# Editing a minibinder against a DUF4326 domain

The surface covered by the binder was made mostly of target loops, with small contributions from strands and helices. It combined aromatic and aliphatic side chains with charged ones, several of them basic. The target was a DUF4326 domain-containing protein from a marine sediment metagenome, and the binder was a helical protein of 83 residues.

Target sequence: MEKVVNIGIVNGIRPYYDIYIGRGLYYPNARFSQSKWHNPFRVKKFGLKKALELYEKHIRNNVRLWNALHELKNKVLGCWCKPEPCHGDILIKLLKEKSEN

Starting binder sequence: NNFSKMSSKSYKRFLKRAIRELRRLAKILKGDKKMYKLLKRFIKIARRLLKDDDMDKEDFGQGLSFFENMIYQARILAKKLNQ

In silico complex, binder last:
């Protein structure tokens, strides 16, 4: 069963994840390349609700991303936002929808 | 609890505290060239983020993770110097 986890380090250990879904960042002692699953809609600019609505449209309207959703099946998705709602929740919703059709 | 506990204001308070701690650790670890350079780079990043008005929860989560881990690692090394 796929799920979204916050991958912030706890007691010196990064929680397990299969697929990073966040924006690219480069701190000196770690790097995270930008995921194709990143949310390009900044929550500060749009608010959470609108950012997630735009993100859903973004995935639905992008043939490459829509066709790649199966890659997320049974994967642990790494983000920085949990326990708050985030774009990873949209990905899981859309994967379930696609799998049921 | 439906409130986010990390606002932009709260995160900037965290960054200010992190800068103070990073500077303290850099003084202790000045003899460790690699660690000293790394601590200075983190201080520079924190100062840049204090000026950033376009941060969100993803940025806060990233910053919390990396600054806390850097401080944690530096504290371990500083403790060893006192033994």
């Amino acid at each position: 069963m796929e799920k979204v986890v916050n991958i912030g380090i706890v007691n010196g250990i990064r929680p397990y994840y299969d697929i990073y879904i966040g924006r690219g960042l480069y701190y000196p002692n770690a790097r995270f390349s930008q995921s194709k699953w990143h949310n390009p809609f900044r929550v500060k600019k749009f608010g959470l609700k609108k950012a997630l609505e735009l993100y859903e449209k973004h995935i639905r309207n992008n043939v490459r991303l829509w066709n790649a959703l199966h890659e997320l099946k049974n994967k642990v998705l790494g983000c920085w936002c949990k326990p708050e709602p985030c774009h990873g929740d949209i990905l899981i919703k859309l994967l379930k929808e696609k799998s049921e059709n | 609890n439906n409130f986010s506990k990390m606002s932009s204001k709260s995160y900037k308070r965290f960054l200010k505290r992190a800068i103070r701690e990073l500077r303290r650790l850099a003084k202790i670890l000045k003899g460790d060239k690699k660690m000293y350079k790394l601590l200075k780079r983190f201080i520079k990043i924190a100062r840049r983020l204090l000026k950033d008005d376009d941060m969100d929860k993803e940025d806060f989560g990233q910053g919390l993770s990396f600054f806390e881990n850097m401080i944690y690692q530096a504290r371990i090394l500083a403790k060893k110097l006192n033994q």

All structures and changes in binding were computed, not measured.

At the start, the binder's second helix lay against target Tyr27, Pro28 and Asn29. The following loop and the beginning of the third helix faced target Arg23, Arg42 and Lys44, and that helix continued across target Leu25, Trp80 and Ile9. Each step edited the best design so far, called the baseline.

## Step 1: Asn69Asp

The effect of Asn69Asp on predicted binding was neutral. Both the amide and the similarly shaped carboxylate packed against target Ile9 from the third helix. Binder Tyr72 also came to touch target Asn11, without evident benefit, and the baseline stood.

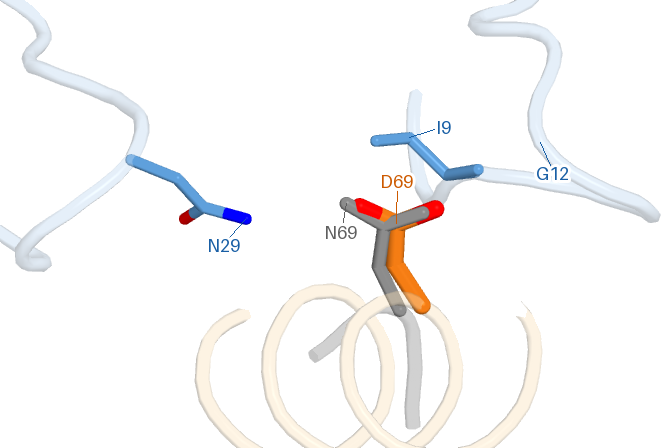
Asn69Asp near target Ile9, Gly12 and Asn29, with the old side chain gray, the new one orange and target residues blue. Only one of the repeated predictions is pictured each time, with dashes for its possible hydrogen bonds; the text goes by what most predictions agree on, which may be fewer bonds.

## Step 2: Met55Leu and Lys57Arg

The variant carrying Met55Leu and Lys57Arg was predicted to bind tighter than the baseline. Loop position 55 only grazed the target with either side chain. In the third helix, Lys57 had rested against target Glu84, whereas arginine formed a salt bridge with it, packed against target Val43 and Cys81, and hydrogen-bonded to the backbone of target Pro85. The long reach of arginine may have helped, but the edits were not tested separately. Both were carried forward.

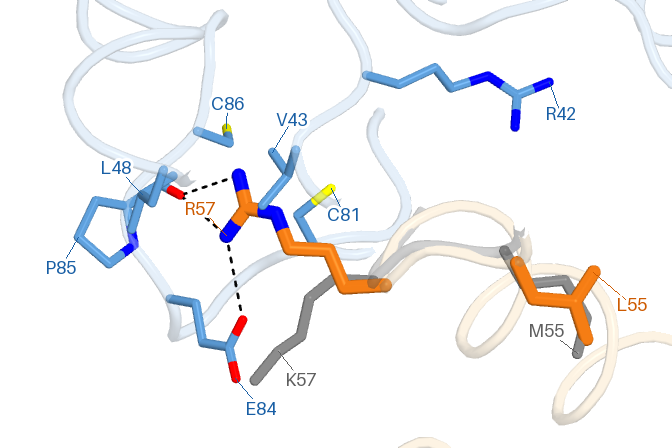
Lys57Arg and Met55Leu, with target Arg42, Val43, Cys81, Glu84 and Pro85.

## Step 3: Asp56Ser and Glu58Trp

Asp56Ser with Glu58Trp gave a probable large impairment of predicted binding. Loop residue Asp56 and helical Glu58 had each formed a salt bridge with target Arg23, and Glu58 had also hydrogen-bonded to its backbone and packed against target Trp80. The variant could not be placed reliably on the target. Lost negative charge, the bulk of tryptophan, or both may have been responsible, and the pair was discarded.

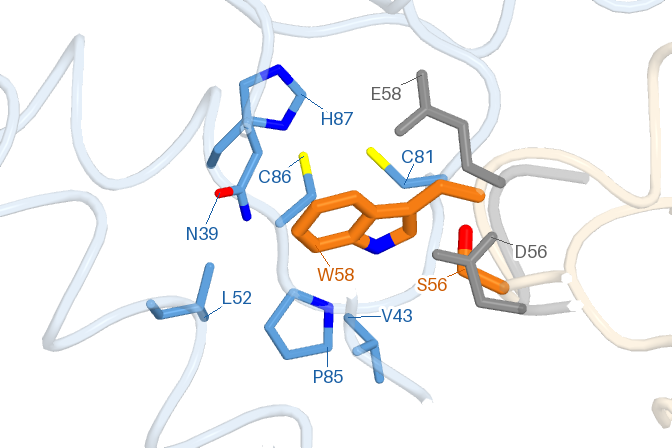
Glu58Trp and Asp56Ser, with target Asn39, Val43, Cys81 and His87.

## Step 4: Gln62Ala

Against the target, the Gln62Ala form performed better than the baseline in the prediction. Glutamine had lain against target Leu25 and Trp80 from the third helix; alanine touched only Trp80. Binder Asp56 meanwhile traded its salt bridge with target Arg23 for contacts with target Arg42 and Val43. A small, helix-favoring side chain plausibly suited this nonpolar patch better than a long polar one. This variant became the baseline.

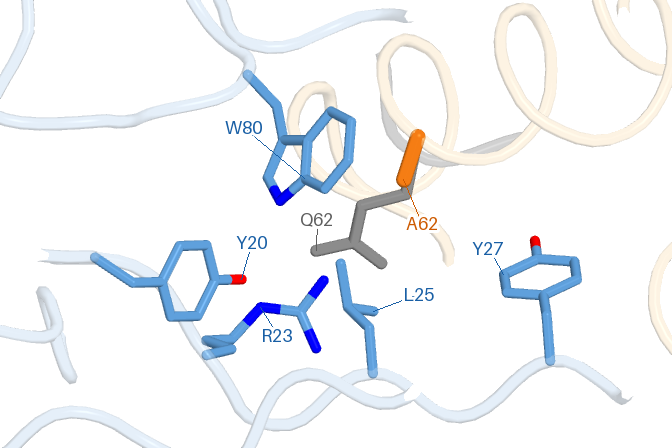
Gln62Ala, with target Arg23, Leu25, Tyr27 and Trp80.

## Step 5: Gly63Pro

The predicted effect of Gly63Pro on binding was strongly detrimental. Glycine had only brushed target Tyr27, and with proline no trustworthy arrangement of the complex emerged. Proline lacks the amide hydrogen needed within a helix, so it probably distorted the third helix. Glycine was retained.

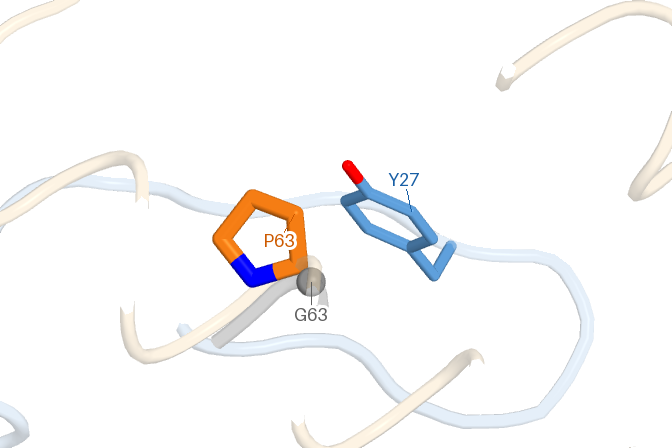
Gly63Pro beside target Tyr27.

## Step 6: Phe42Tyr and Asp54Tyr

The variant with Phe42Tyr and Asp54Tyr was expected to bind about as well as the baseline. In the second helix, binder Tyr42 preserved the packing against target Tyr27, Pro28 and Asn29 and added a hydrogen bond to Asn29. Loop position 54 kept its bond to target Arg42, which used the binder's backbone and so needed no particular side chain. Neither edit was adopted.

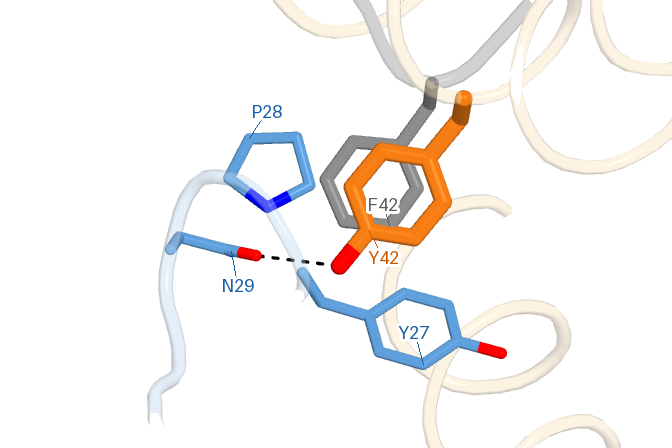
Binder edit Phe42Tyr, with target Tyr27, Pro28 and Asn29.

## Step 7: Asn69Asp

Asn69Asp, applied to the updated baseline, was again a probable wash for predicted binding. Either residue leaned on target Ile9, which offered no charged partner for a carboxylate. Asparagine remained.

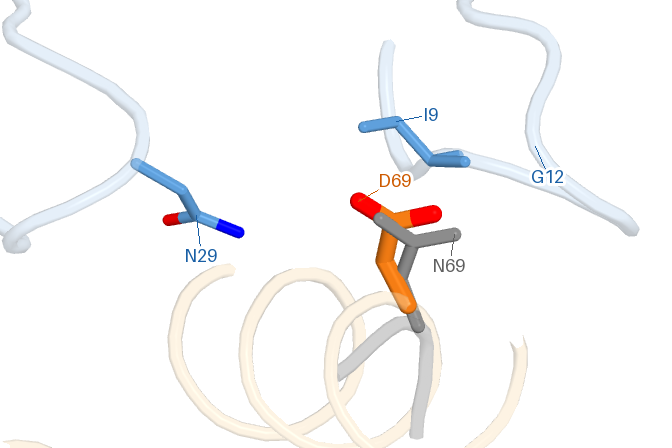
Asn69Asp near target Ile9, Gly12 and Asn29.

## Step 8: Arg41Leu

Against the target, the Arg41Leu form was modelled on a par with the baseline. Both side chains reached target Pro28 from the second helix, suggesting that this contact used the hydrocarbon part of arginine rather than its charge. The edit was not kept.

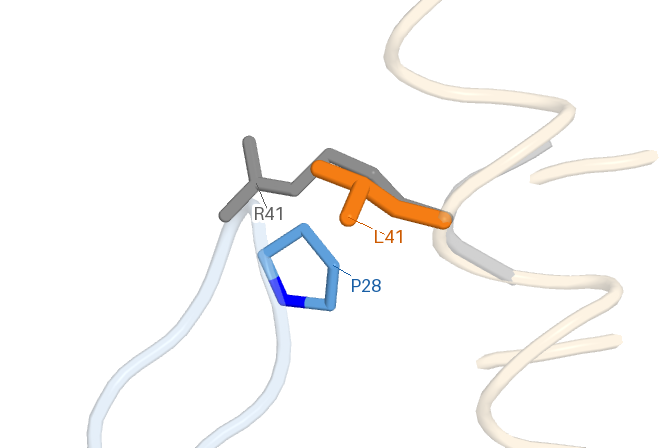
Arg41Leu beside target Pro28.

## Step 9: Leu55Ile

The effect of Leu55Ile on computed binding was detrimental. Both isomers made only glancing contact with target Arg42 and Lys44, so direct contacts did not explain the result. Farther away, binder Ser65 lost its packing against target Gly8, and binder Phe67 left target Tyr27. Branching close to the backbone may have altered the loop and shifted the third helix. Leucine stayed.

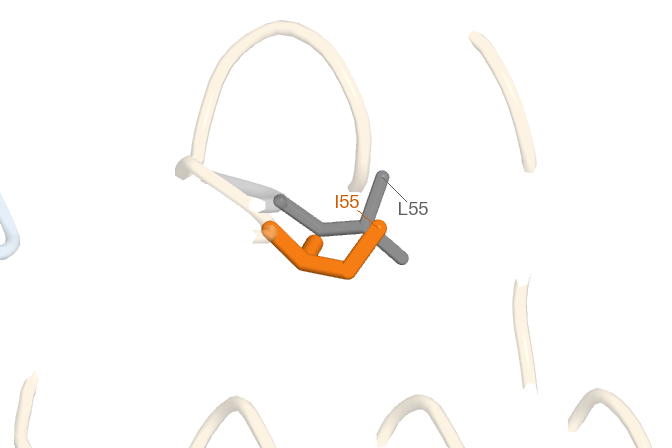
Leu55Ile, with no target residue close enough to be drawn.

## Step 10: Arg57Tyr

The Arg57Tyr variant and the baseline were predicted to bind about equally. Tyrosine gave up the hydrogen bond to the backbone of target Pro85, but kept the packing against target Val43 and Cys81 and reached target Leu48. Added nonpolar contact apparently offset the lost bond. The baseline was unchanged.

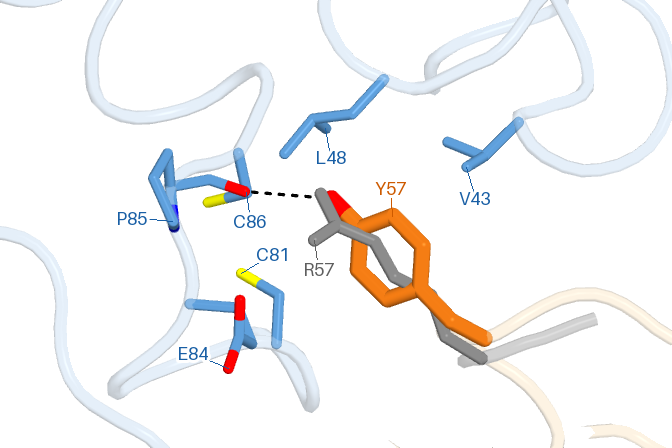
Arg57Tyr, with target Val43, Leu48, Cys81, Glu84 and Pro85.

## Step 11: Gly61Val

Gly61Val was a probable impairment in the modelled complex. Glycine in the third helix had scarcely met target Trp80, whereas valine packed against it, and binder Asp56 lost its contacts with target Val43. The branched side chain may have kept the helix from settling closely onto the target. The edit was dropped.

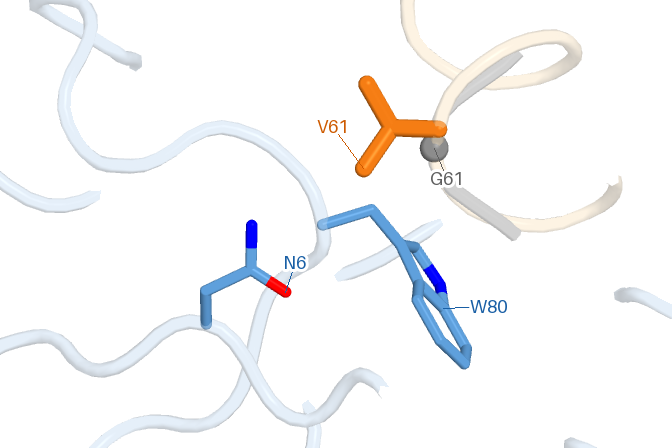
Gly61Val, with target Asn6 and Trp80.

## Step 12: Phe66Ala

Against the target, the Phe66Ala form was predicted to perform far better than the baseline. From the third helix, phenylalanine had packed against target Tyr27, Ala30, Phe32 and Trp80. Alanine kept only Tyr27 of these, and its backbone hydrogen-bonded to target Asn29. Binder Glu58 regained contact with target Trp80, Ala62 reached target Leu25, and Asp56 recovered its salt bridge with target Arg23. Despite its contacts, the ring had probably been propping the surfaces apart. This variant became the baseline.

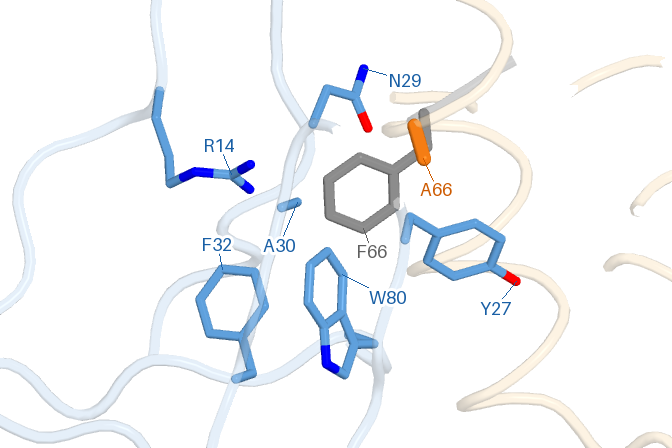
Phe66Ala, with target Tyr27, Asn29, Ala30, Phe32 and Trp80.

## Step 13: Arg41Ser and Ala66Asn

The combined effect of Arg41Ser and Ala66Asn on predicted binding was detrimental. Ser41 still touched target Pro28. Asn66 stayed against target Tyr27 and hydrogen-bonded to target Arg14, but the backbone bond to target Asn29 disappeared, as did the contact of binder Ala62 with target Leu25. This was consistent with limited room at position 66, although serine could also have contributed. Neither edit was kept.

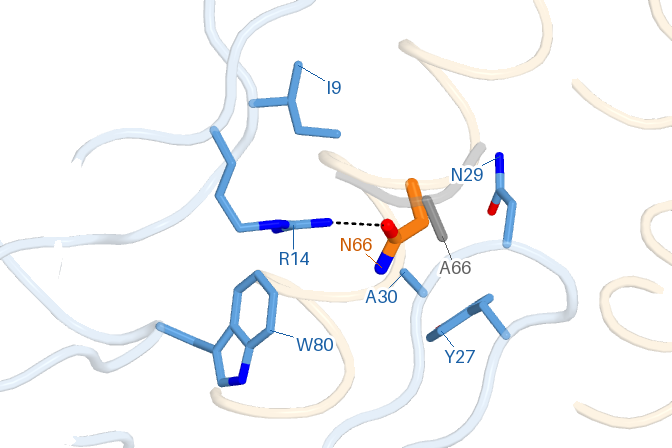
Ala66Asn, with target Arg14, Tyr27, Asn29 and Trp80.

## Step 14: Glu58Asp and Asp59Thr

The variant with Glu58Asp and Asp59Thr was expected to bind far more weakly than the baseline. Early in the third helix, Asp58 preserved the contacts of glutamate with target Arg23 and Trp80. Thr59, however, lost the salt bridges to target Arg23 and Arg42 and merely skimmed target Tyr27. The missing charge was the likelier cause, though the edits were not separated. Both were rejected.

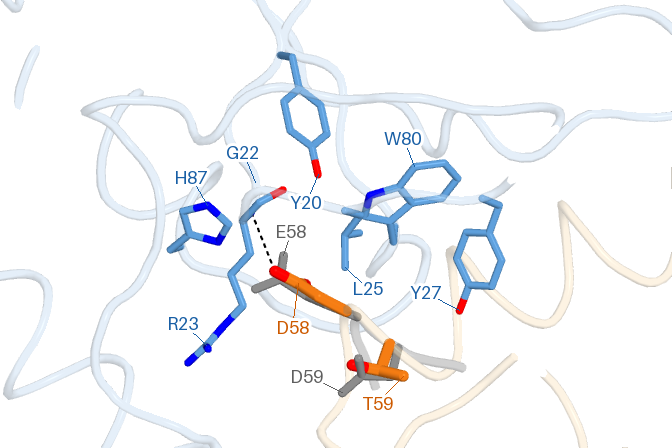
Glu58Asp and Asp59Thr, with target Arg23, Leu25, Tyr27 and Trp80.

## Step 15: Lys5Tyr and Asp56Arg

Lys5Tyr with Asp56Arg gave a probable large impairment of computed binding. In the N-terminal loop, tyrosine lost most of the contact lysine had made with target Glu84. Arg56 replaced salt bridges to target Arg23 and Arg42 with a positive charge beside both, and binder Asp54 lost its backbone bond to target Arg42. Repulsion was the most plausible explanation, although Tyr5 may have shared the cost. The baseline stood.

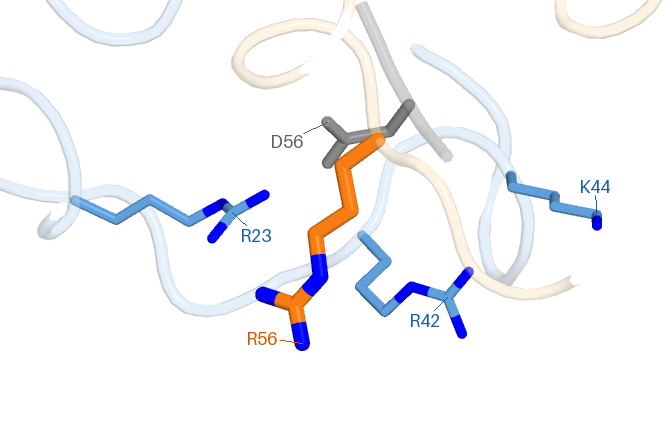
Asp56Arg, with target Arg23, Arg42 and Lys44.

## Step 16: Lys5Pro

Against the target, the Lys5Pro form was predicted to perform on a par with the baseline. Proline rested against target Glu84 as lysine had, suggesting that this loop contact did not depend on charge. Lysine was retained.

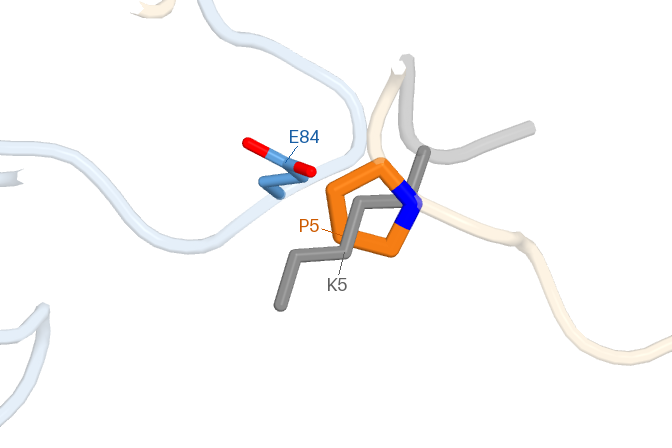
Lys5Pro beside target Glu84.

## The resulting design

The best design was the one from step 12, carrying Met55Leu, Lys57Arg, Gln62Ala and Phe66Ala. Its interface was modelled with confidence, and its predicted binding was far better than at the start.

Final binder sequence: NNFSKMSSKSYKRFLKRAIRELRRLAKILKGDKKMYKLLKRFIKIARRLLKDDDLDREDFGAGLSAFENMIYQARILAKKLNQ

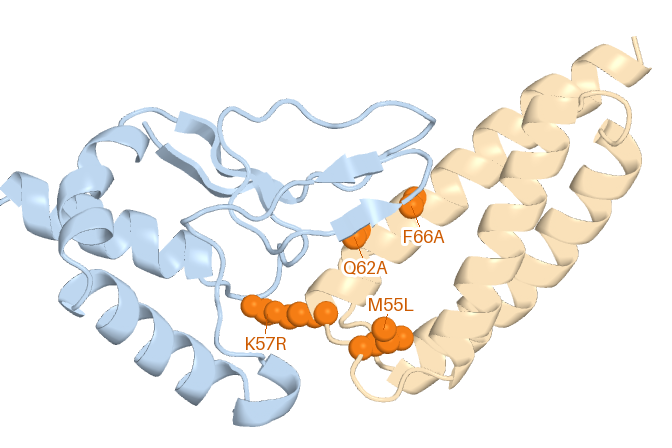
The whole final complex, with the target pale blue, the binder pale orange and side chains that differ from the start as orange spheres.

## What the target wanted from a binder

The predictions favored acidic side chains at binder positions 56, 58 and 59, facing target Arg23 and Arg42. Every variant that removed or reversed a charge there fared far worse, although each carried two edits.

Along the third helix, they favored small residues: alanine at binder positions 62 and 66, against target Leu25, Tyr27 and Trp80, and glycine over valine at 61. Position 57 accepted arginine or tyrosine, both large enough to reach target Val43 and Cys81. The second helix covered target Pro28, tolerating leucine at 41 and, in a paired edit, tyrosine at 42. Positions 5 and 69 also allowed some variation.

The features the predictions disfavored were positive charge near the target's arginines, proline at binder position 63, isoleucine in place of Leu55, and bulk on the face of the third helix that met target Trp80, even when that bulk added contacts.